# Shaping a minibinder against a cyanobacterial acyl-CoA thioesterase

The surface this binder covers on acyl-CoA thioesterase from Cyanophyceae is a largely hydrophobic stretch of beta sheet, flanked by a helix and by arginine-bearing loops. Every structure and outcome here reflects a computed view of that interface, not a laboratory measurement.

Target sequence: MNKKPFEVEIEVAIKTYDIDFAGIVSNIVYIRWLEDLRLKMLELYCPLEELIAKGYCPIVNSTAIKYQKALRLGNHAVGRMWMSQLGRLRCTLEAEIYLGQEIAATATQVGFFIDLETMRPRAIPEEFKHIYNRHN

Starting minibinder, 93 residues: SVKKSAVVVILDPNGIRIYTLEWERGDDGNSATVTIFDENGEELATVDLTFADPEAEEAVSKVTLPDGTELQVIVLRDEDNEFTASIILLKAN

In silico complex, binder last:
């Protein structure tokens, strides 16, 4: 069992309006796919509705993307995301976008939570630590 | 000290906002300077933040950009005193 912490996978949809004039997926579309992956991660491991009810709002601090292979209309791509580091205030998410067995893009995002009432940083919920440490 | 940088993308109903943040820890180890650039590399603002005390793990400051956008600038530090800067959109122009 080699599942990484908080691991998720989605099929990424390539739409006609995602394609630039050069016939490839625009770089900004990858940012939207990273959000889809984060939303899936919350859905599976820690429902967003429950976090909001407790006054948490998840925030992406930073995004780094490396584009390795162009994607085109008609390609079937898959996105994967997992949590590679978990600290008291921030976590690191890693993502890969695949075209078949080849990596089309890799990404790293750093995230944290804010308190919805104060809009100030808040320690990551303790249940995240239990989920993160579940993998051996 | 070492300058660090990150690109921040904010998605809102009116479009996509792209900023570059550069930040550097102050010589006292308890302060940070954060500079915000637009997607063309033009400087929009520079913000100085100071942690409330040596044990505080966050510092925050609100800034209004030239176009009227309001951002909350946040600096977090870990147990090794390594800083990470970020922004939150408070009010769109």
């Amino acid at each position: 069992m080699n599942k990484k912490p908080f691991e998720v996978e989605i099929e990424v949809a390539i739409k006609t309006y995602d394609i630039d004039f050069a016939g490839i997926v625009s770089n900004i579309v990858y940012i939207r796919w990273l959000e889809d992956l984060r939303l899936k991660m919350l859905e599976l491991y820690c429902p967003l509705e429950e976090l909001i009810a407790k006054g948490y709002c998840p925030i992406v601090n930073s995004t780094a993307i490396k584009y390795q292979k162009a994607l085109r209309l008609g390609n079937h791509a898959v996105g994967r995301m997992w949590m590679s580091q978990l600290g008291r205030l921030r976590c690191t998410l890693e993502a890969e976008i695949y075209l078949g067995q080849e990596i089309a893009a890799t990404a790293t995002q750093v995230g944290f939570f804010i308190d919805l009432e104060t809009m100030r940083p808040r320690a990551i919920p303790e249940e995240f630590k239990h989920i993160y440490n579940r993998h051996n | 000290s070492v300058k660090k940088s990150a690109v921040v993308v904010i998605l809102d109903p009116n479009g996509i906002r792209i900023y570059t943040l550069e930040w550097e820890r102050g010589d006292d180890g308890n302060s940070a300077t954060v500079t915000i650039f637009d997607e063309n590399g033009e400087e929009l603002a520079t913000v100085d933040l100071t942690f409330a005390d040596p044990e505080a793990e966050e510092a925050v400051s609100k800034v209004t950009l030239p176009d009227g956008t309001e951002l909350q600038v946040i600096v977090l530090r870990d147990e090794d005193n390594e800083f990470t800067a970020s922004i939150i959109l408070l009010k769109a122009n």

Each round changes the best binder so far, called the reference, and is compared with it. Residues belong to the binder unless marked as the target's.

## The face against the target's loops

Round 1 changes I to Q at position 18 and E to M at position 58. Here the pair lowers predicted binding. In the reference, E58 on strand 5 rests on target P121, while I18 on strand 2 has no lasting target contact. The variant cannot be placed reliably, so contacts cannot show which change hurts.

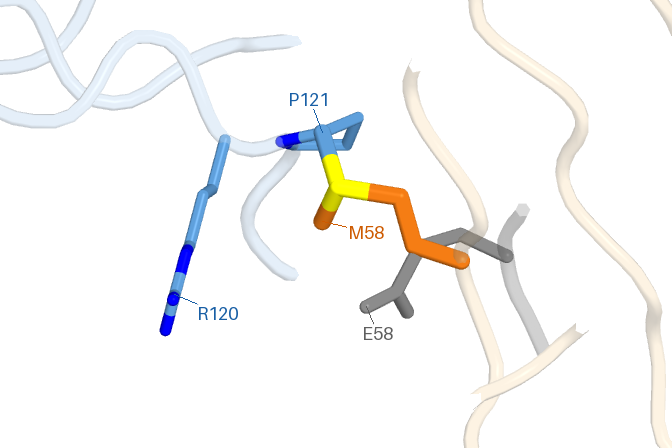
E to M at position 58 near target R120 and P121, with the old side chain gray, the new one orange and target residues blue. In every panel, a dashed line is a polar contact in that particular model; the text counts only contacts that most of the models share.

Round 2 tries E to R at position 57 and I to K at position 74. The predicted effect on binding is negative. Loop residue E57 forms a salt bridge with target R88, and I74 on strand 6 covers target F112 and P121. The new arrangement is uncertain, but charge repulsion and a lysine on a nonpolar patch are both plausible costs.

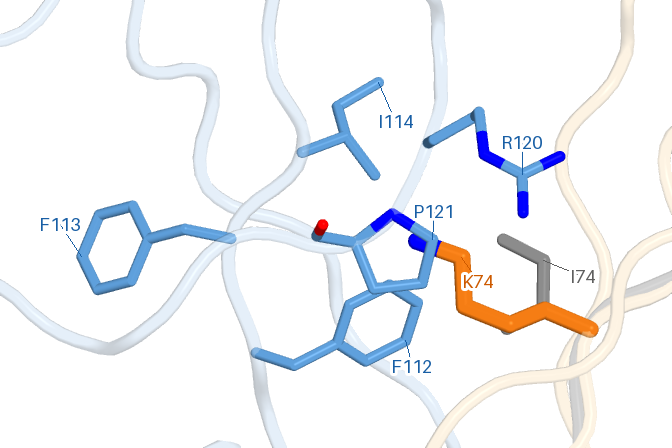
I to K at position 74, overlaid on the earlier pose near target F112, I114 and P121.

Round 3 changes I to M at position 16 and L to Y at position 76. Put simply, this binder is predicted to stick less tightly. I16 only grazes target I28 and R32, whereas L76 on strand 6 nestles against target L89, F112 and P121. Tyrosine may fit poorly there, though no dependable pose emerges to check this.

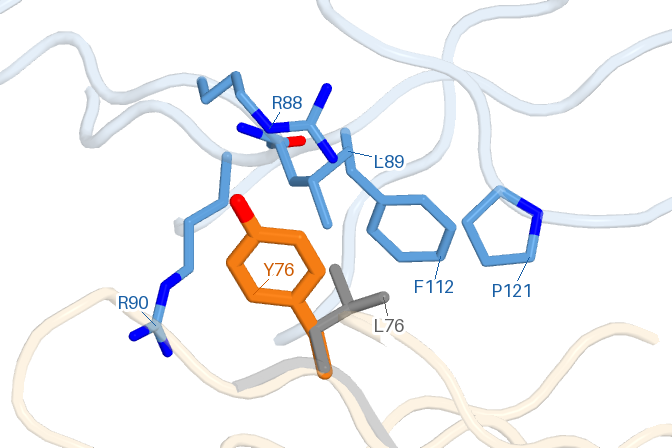
L to Y at position 76, overlaid on the earlier pose near target L89, F112 and P121.

Round 4 changes L to T at position 11 and E to W at position 58. Here predicted binding rises sharply. Position 11 gives up faint contact with target R32 and E35. W58 lies against target R120 as well as P121, and its broad ring probably suits the proline and the arginine's hydrocarbon stem, although neither change is tested alone. Both carry forward into the new reference.

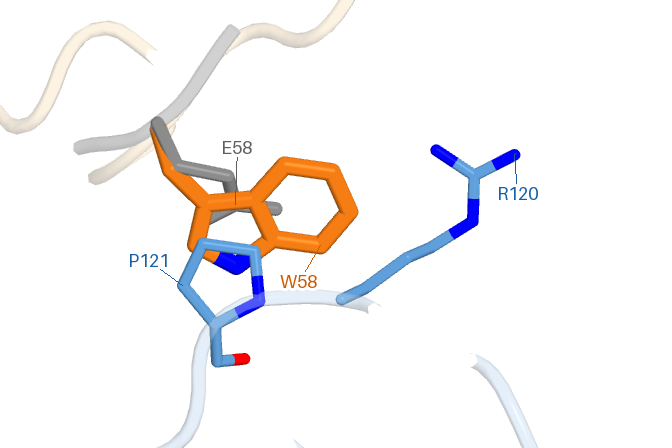
E to W at position 58 beside target R120 and P121.

Round 5 tries T to V at position 46 and V to D at position 60. The predicted effect on binding is neutral. Position 46 stays off the interface. On strand 5, V60 skims target R120 and P121, while D60 forms a salt bridge with that arginine. The cost of stripping water from the charges may cancel the gain, and the reference stays.

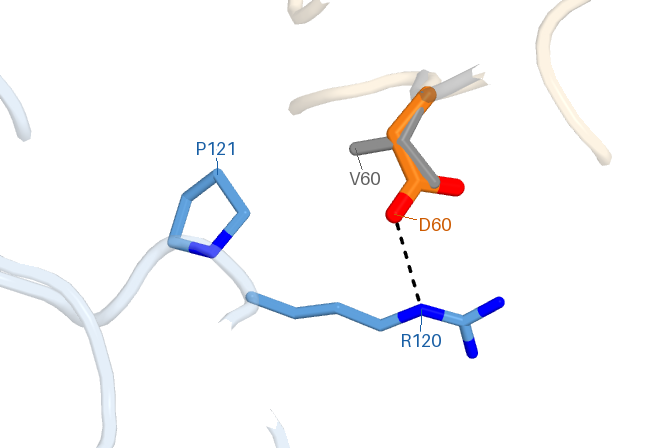
V to D at position 60 beside target R120 and P121.

Round 6 changes V to L at position 9 and L to Q at position 76. Put simply, the binder is expected to hold far less tightly. L9 keeps target I31 and adds target T63, but Q76 only brushes the patch that leucine covers, and W58 loses target R120. A polar amide is probably a poor substitute on this nonpolar surface.

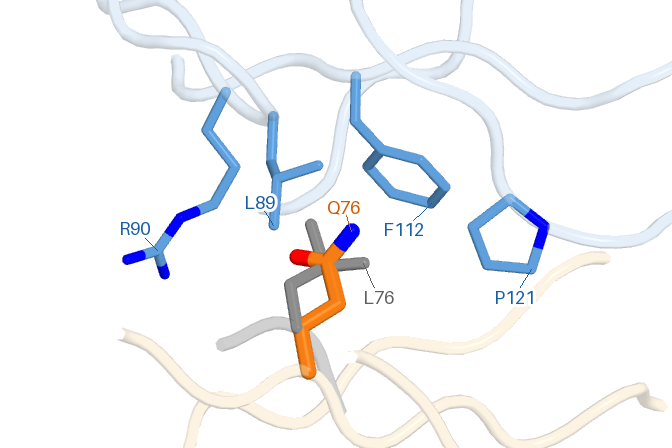
L to Q at position 76 among target L89, R90, F112 and P121.

Round 7 pairs E to A at position 57 with V to L at position 60. Here predicted binding holds steady. A57 loses the salt bridge to target R88, while L60 settles against target R120 and P121. Either the bridge matters little or the added packing compensates. Neither change is kept.

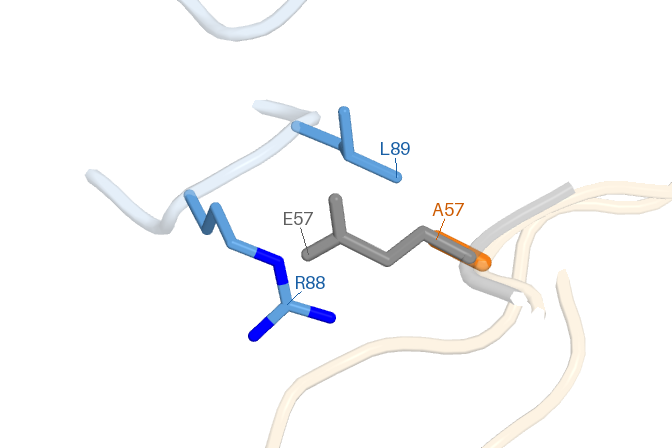
E to A at position 57 beside target R88 and L89.

Round 8 changes V to L at position 8 and V to T at position 60. The effect on modelled binding is negative. L8 makes fuller contact with target N61 than valine does, while T60 loses a light touch on target R120 and still grazes target P121. These small differences do not explain the decline.

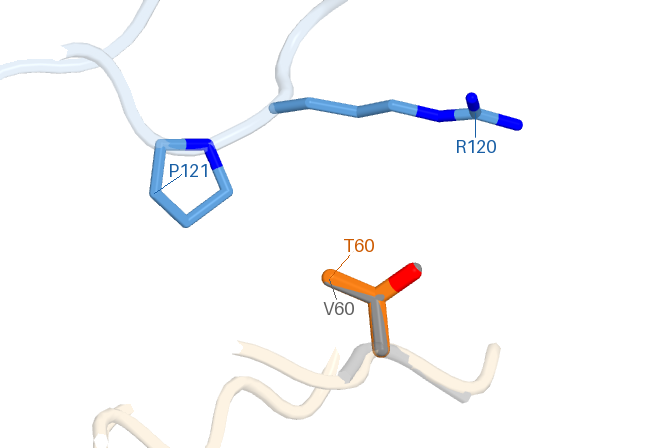
V to T at position 60 beside target R120 and P121.

Round 9 tries L to K at position 76 and E to Q at position 79. Put simply, the predicted grip is much weaker. Loop residue E79 has only marginal contact with target G87 and R88, so suspicion falls on putting a charge against target L89, F112 and P121. This remains an inference, since the variant has no trustworthy placement.

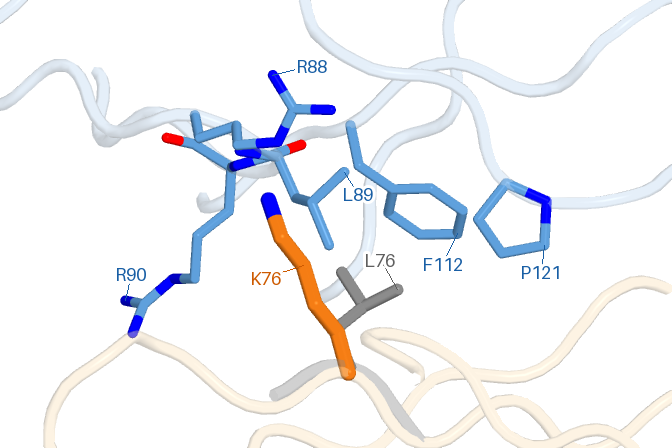
L to K at position 76, overlaid on the earlier pose near target L89, R90, F112 and P121.

Round 10 changes Q to K at position 72 and L to V at position 76. Here predicted binding falls steeply. K72 preserves glutamine's hydrogen bond to the backbone of target M119. V76 keeps target P121 but loses target L89 and F112, and S86 loses its hydrogen bond to target N61. Valine is hydrophobic but seems too short to span the patch.

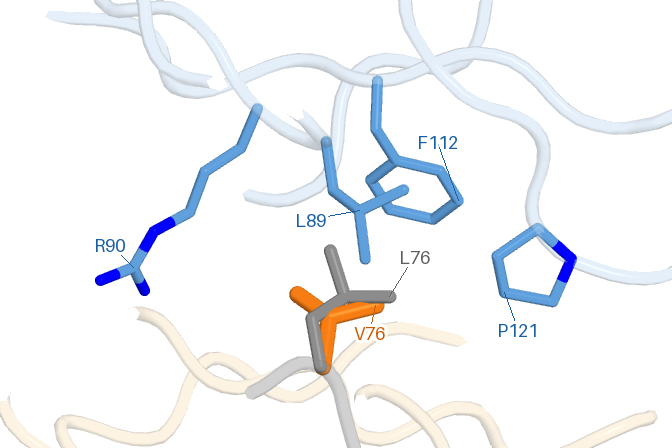
L to V at position 76 among target L89, F112 and P121.

Round 11 tries T to E at position 11 and K to R at position 62. The expected effect on binding is neutral. Neither original residue has a steady target contact, and R62 gains none. E11 approaches the like charge of target E35, apparently at little cost, perhaps because water screens it. The reference is unchanged.

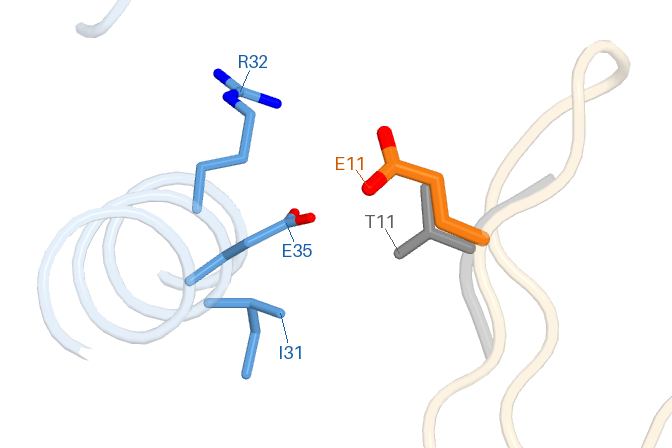
T to E at position 11 near target I31, R32 and E35.

Round 12 combines L to V at position 76 with R to E at position 77. Put simply, the binder is predicted to stick far less tightly. Position 77 just skims target L89 either way, and V76 again loses target L89 and F112. New hydrogen bonds from D78 to the target's loop backbone do not rescue it. A similar loss with different partner changes points toward the valine.

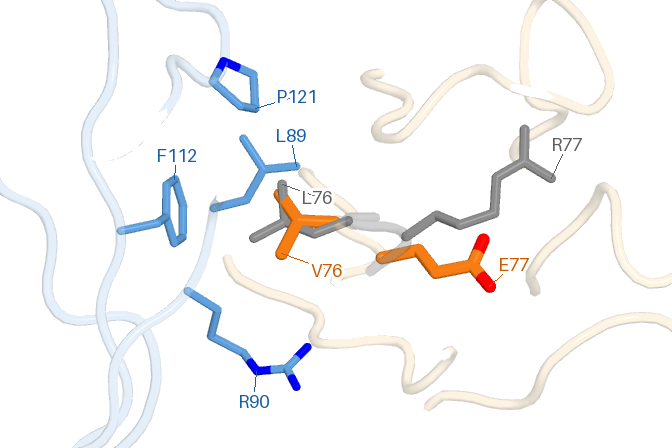
L to V at position 76 and R to E at position 77 near target L89, R90, F112 and P121.

Round 13 changes E to H at position 57 and E to D at position 79. Here computed binding stays about level. H57 still leans on target R88 and L89 but loses the salt bridge, while D79 forms one with the same arginine. The charge pairing may simply have moved. Neither change carries forward.

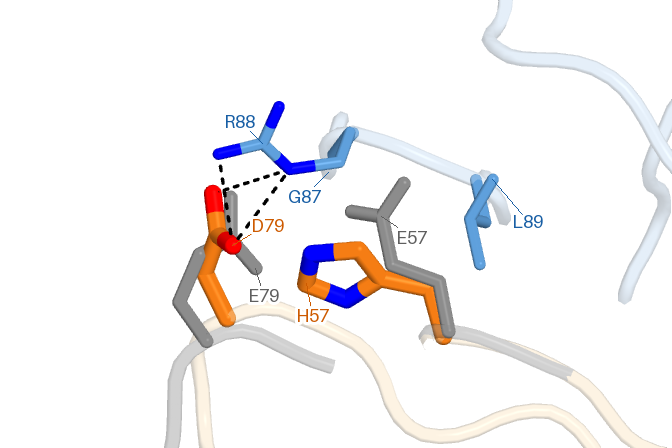
E to H at position 57 and E to D at position 79 beside target G87, R88 and L89.

## Strand 7 and the target's sheet

Round 14 changes E to D at position 57 and S to F at position 86. The predicted effect on binding is positive. D57 retains the salt bridge to target R88. F86 gives up serine's hydrogen bond to target N61, but extends its packing from target N61 and F112 to target I59, V60 and V110. On strand 1, V7 switches its backbone hydrogen bond from target T63 to S62. Burying more hydrophobic surface probably helps, though the changes are not separated. Both enter the new reference.

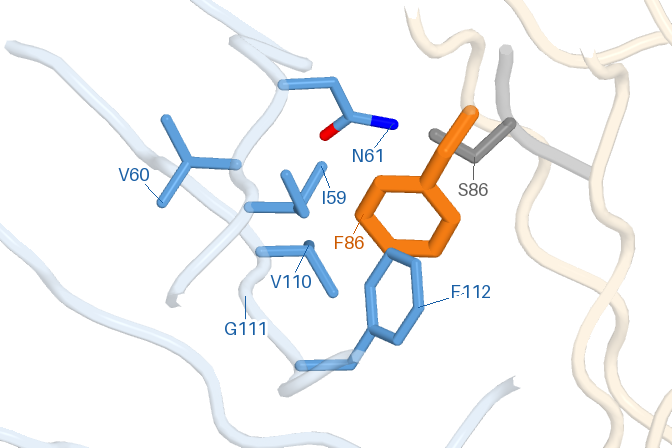
S to F at position 86 among target I59, V60, N61, V110 and F112.

Round 15 tries A to N at position 85 and I to Y at position 88. Put simply, the modelled hold is far weaker. In the reference, A85 makes a backbone hydrogen bond to target N61, and I88 sits against target I59 and I114. Either larger side chain could crowd the interface, but the variant's position is too uncertain to tell.

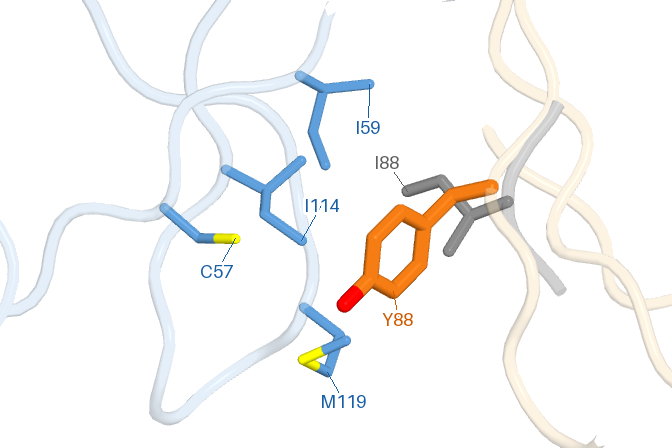
I to Y at position 88 near target I59, I114 and M119.

Round 16 pairs W to R at position 58 with I to Y at position 88. Here predicted binding drops sharply, again without a reliable pose. The change at 58 removes a ring that covers target L89, R120 and P121, and may put like charges together. The tyrosine, shared with round 15, is also suspect.

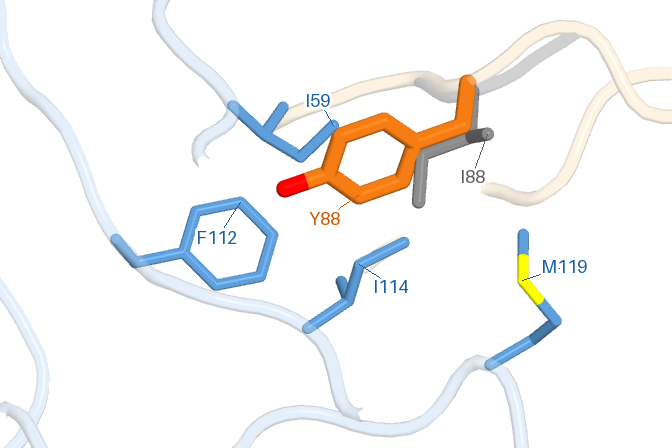
I to Y at position 88, overlaid on the earlier pose near target I59, F112, I114 and M119.

Round 17 changes E to D at position 82 and F to Y at position 86. The predicted effect on binding is strongly negative. D82 loses the backbone hydrogen bond to target R90, Y86 loses target V60 and V110, and V7 no longer pairs with target S62. The added hydroxyl may keep the ring from seating, although position 82 could share the blame.

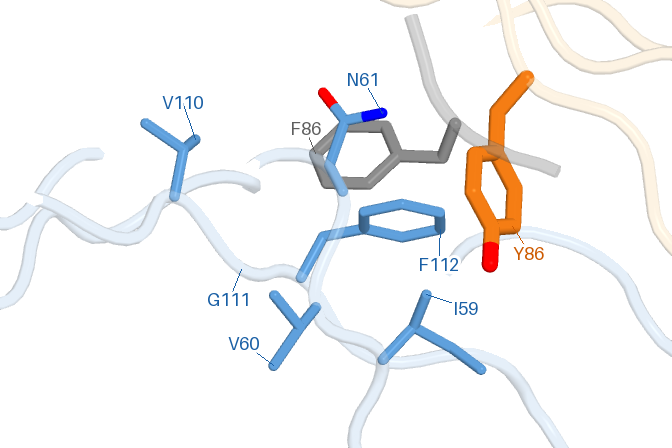
F to Y at position 86 among target I59, V60, N61, V110 and F112.

Round 18 tries L to F at position 76 and F to I at position 86. Put simply, the binder is expected to stick much less tightly. F76 keeps leucine's partners, but I86 misses target V60 and V110. The binder shifts, and V7 pairs with target T63 again. Extra bulk at 76, reduced reach at 86 or both could be responsible.

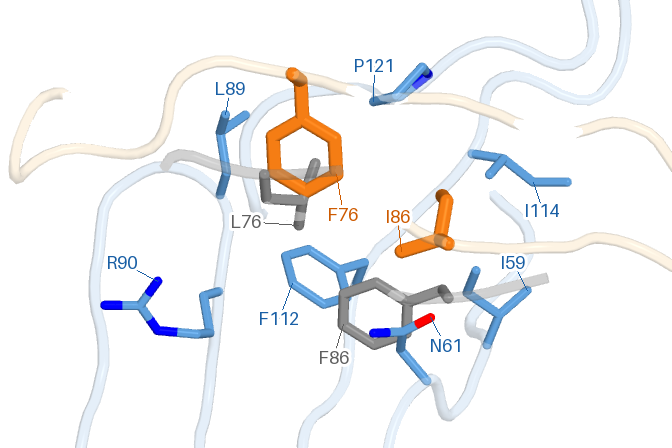
F to I at position 86 and L to F at position 76 near target I59, N61, L89, F112 and P121.

## The edges of the interface

Round 19 changes V to N at position 7 and Q to F at position 72. Here the pair greatly lowers predicted binding. N7 loses the backbone pairing with target S62, and V9 comes off target I28 and I31, perhaps because asparagine favors a strand less than valine does. The F72 side chain cannot make glutamine's hydrogen bond to target M119, so either change could contribute.

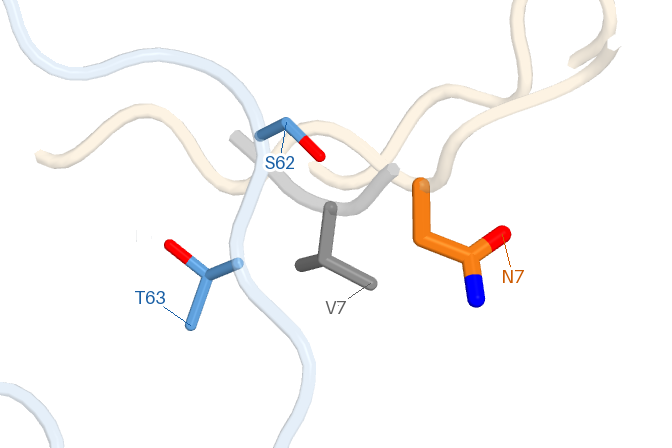
V to N at position 7 beside target S62 and T63.

## The whole interface

The best design overall comes from round 14. It carries L to T at position 11, E to D at position 57, E to W at position 58 and S to F at position 86. Its interface is confidently modelled, and its predicted binding is far better than the starting design's.

Final sequence: SVKKSAVVVITDPNGIRIYTLEWERGDDGNSATVTIFDENGEELATVDLTFADPEADWAVSKVTLPDGTELQVIVLRDEDNEFTAFIILLKAN

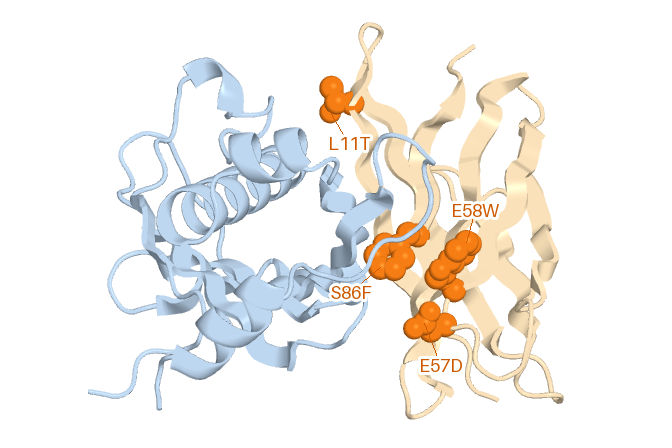
The final complex, with the target pale blue, the binder pale orange and side chains that differ from the start as orange spheres.

The predictions favor closely fitted hydrophobic side chains: leucine at 76 against target L89, F112 and P121, tryptophan at 58 over target R120 and P121, and phenylalanine at 86 reaching target V60 and V110. They also support keeping isoleucine at 74 against target F112 and at 88 against target I59 and I114. Because the changes come in pairs, each preference is an inference.

Around that core, the favored design keeps V7 paired with target S62, Q72 bonded to the backbone of target M119, and acidic residues near target R88 and R90. Positions 57 and 60 tolerate several substitutions, but an added salt bridge at 60 brings no evident gain. The predictions argue against charge at 74 or 76, a polar, shorter or aromatic residue at 76, tyrosine at 86 or 88, and isoleucine in place of the ring at 86.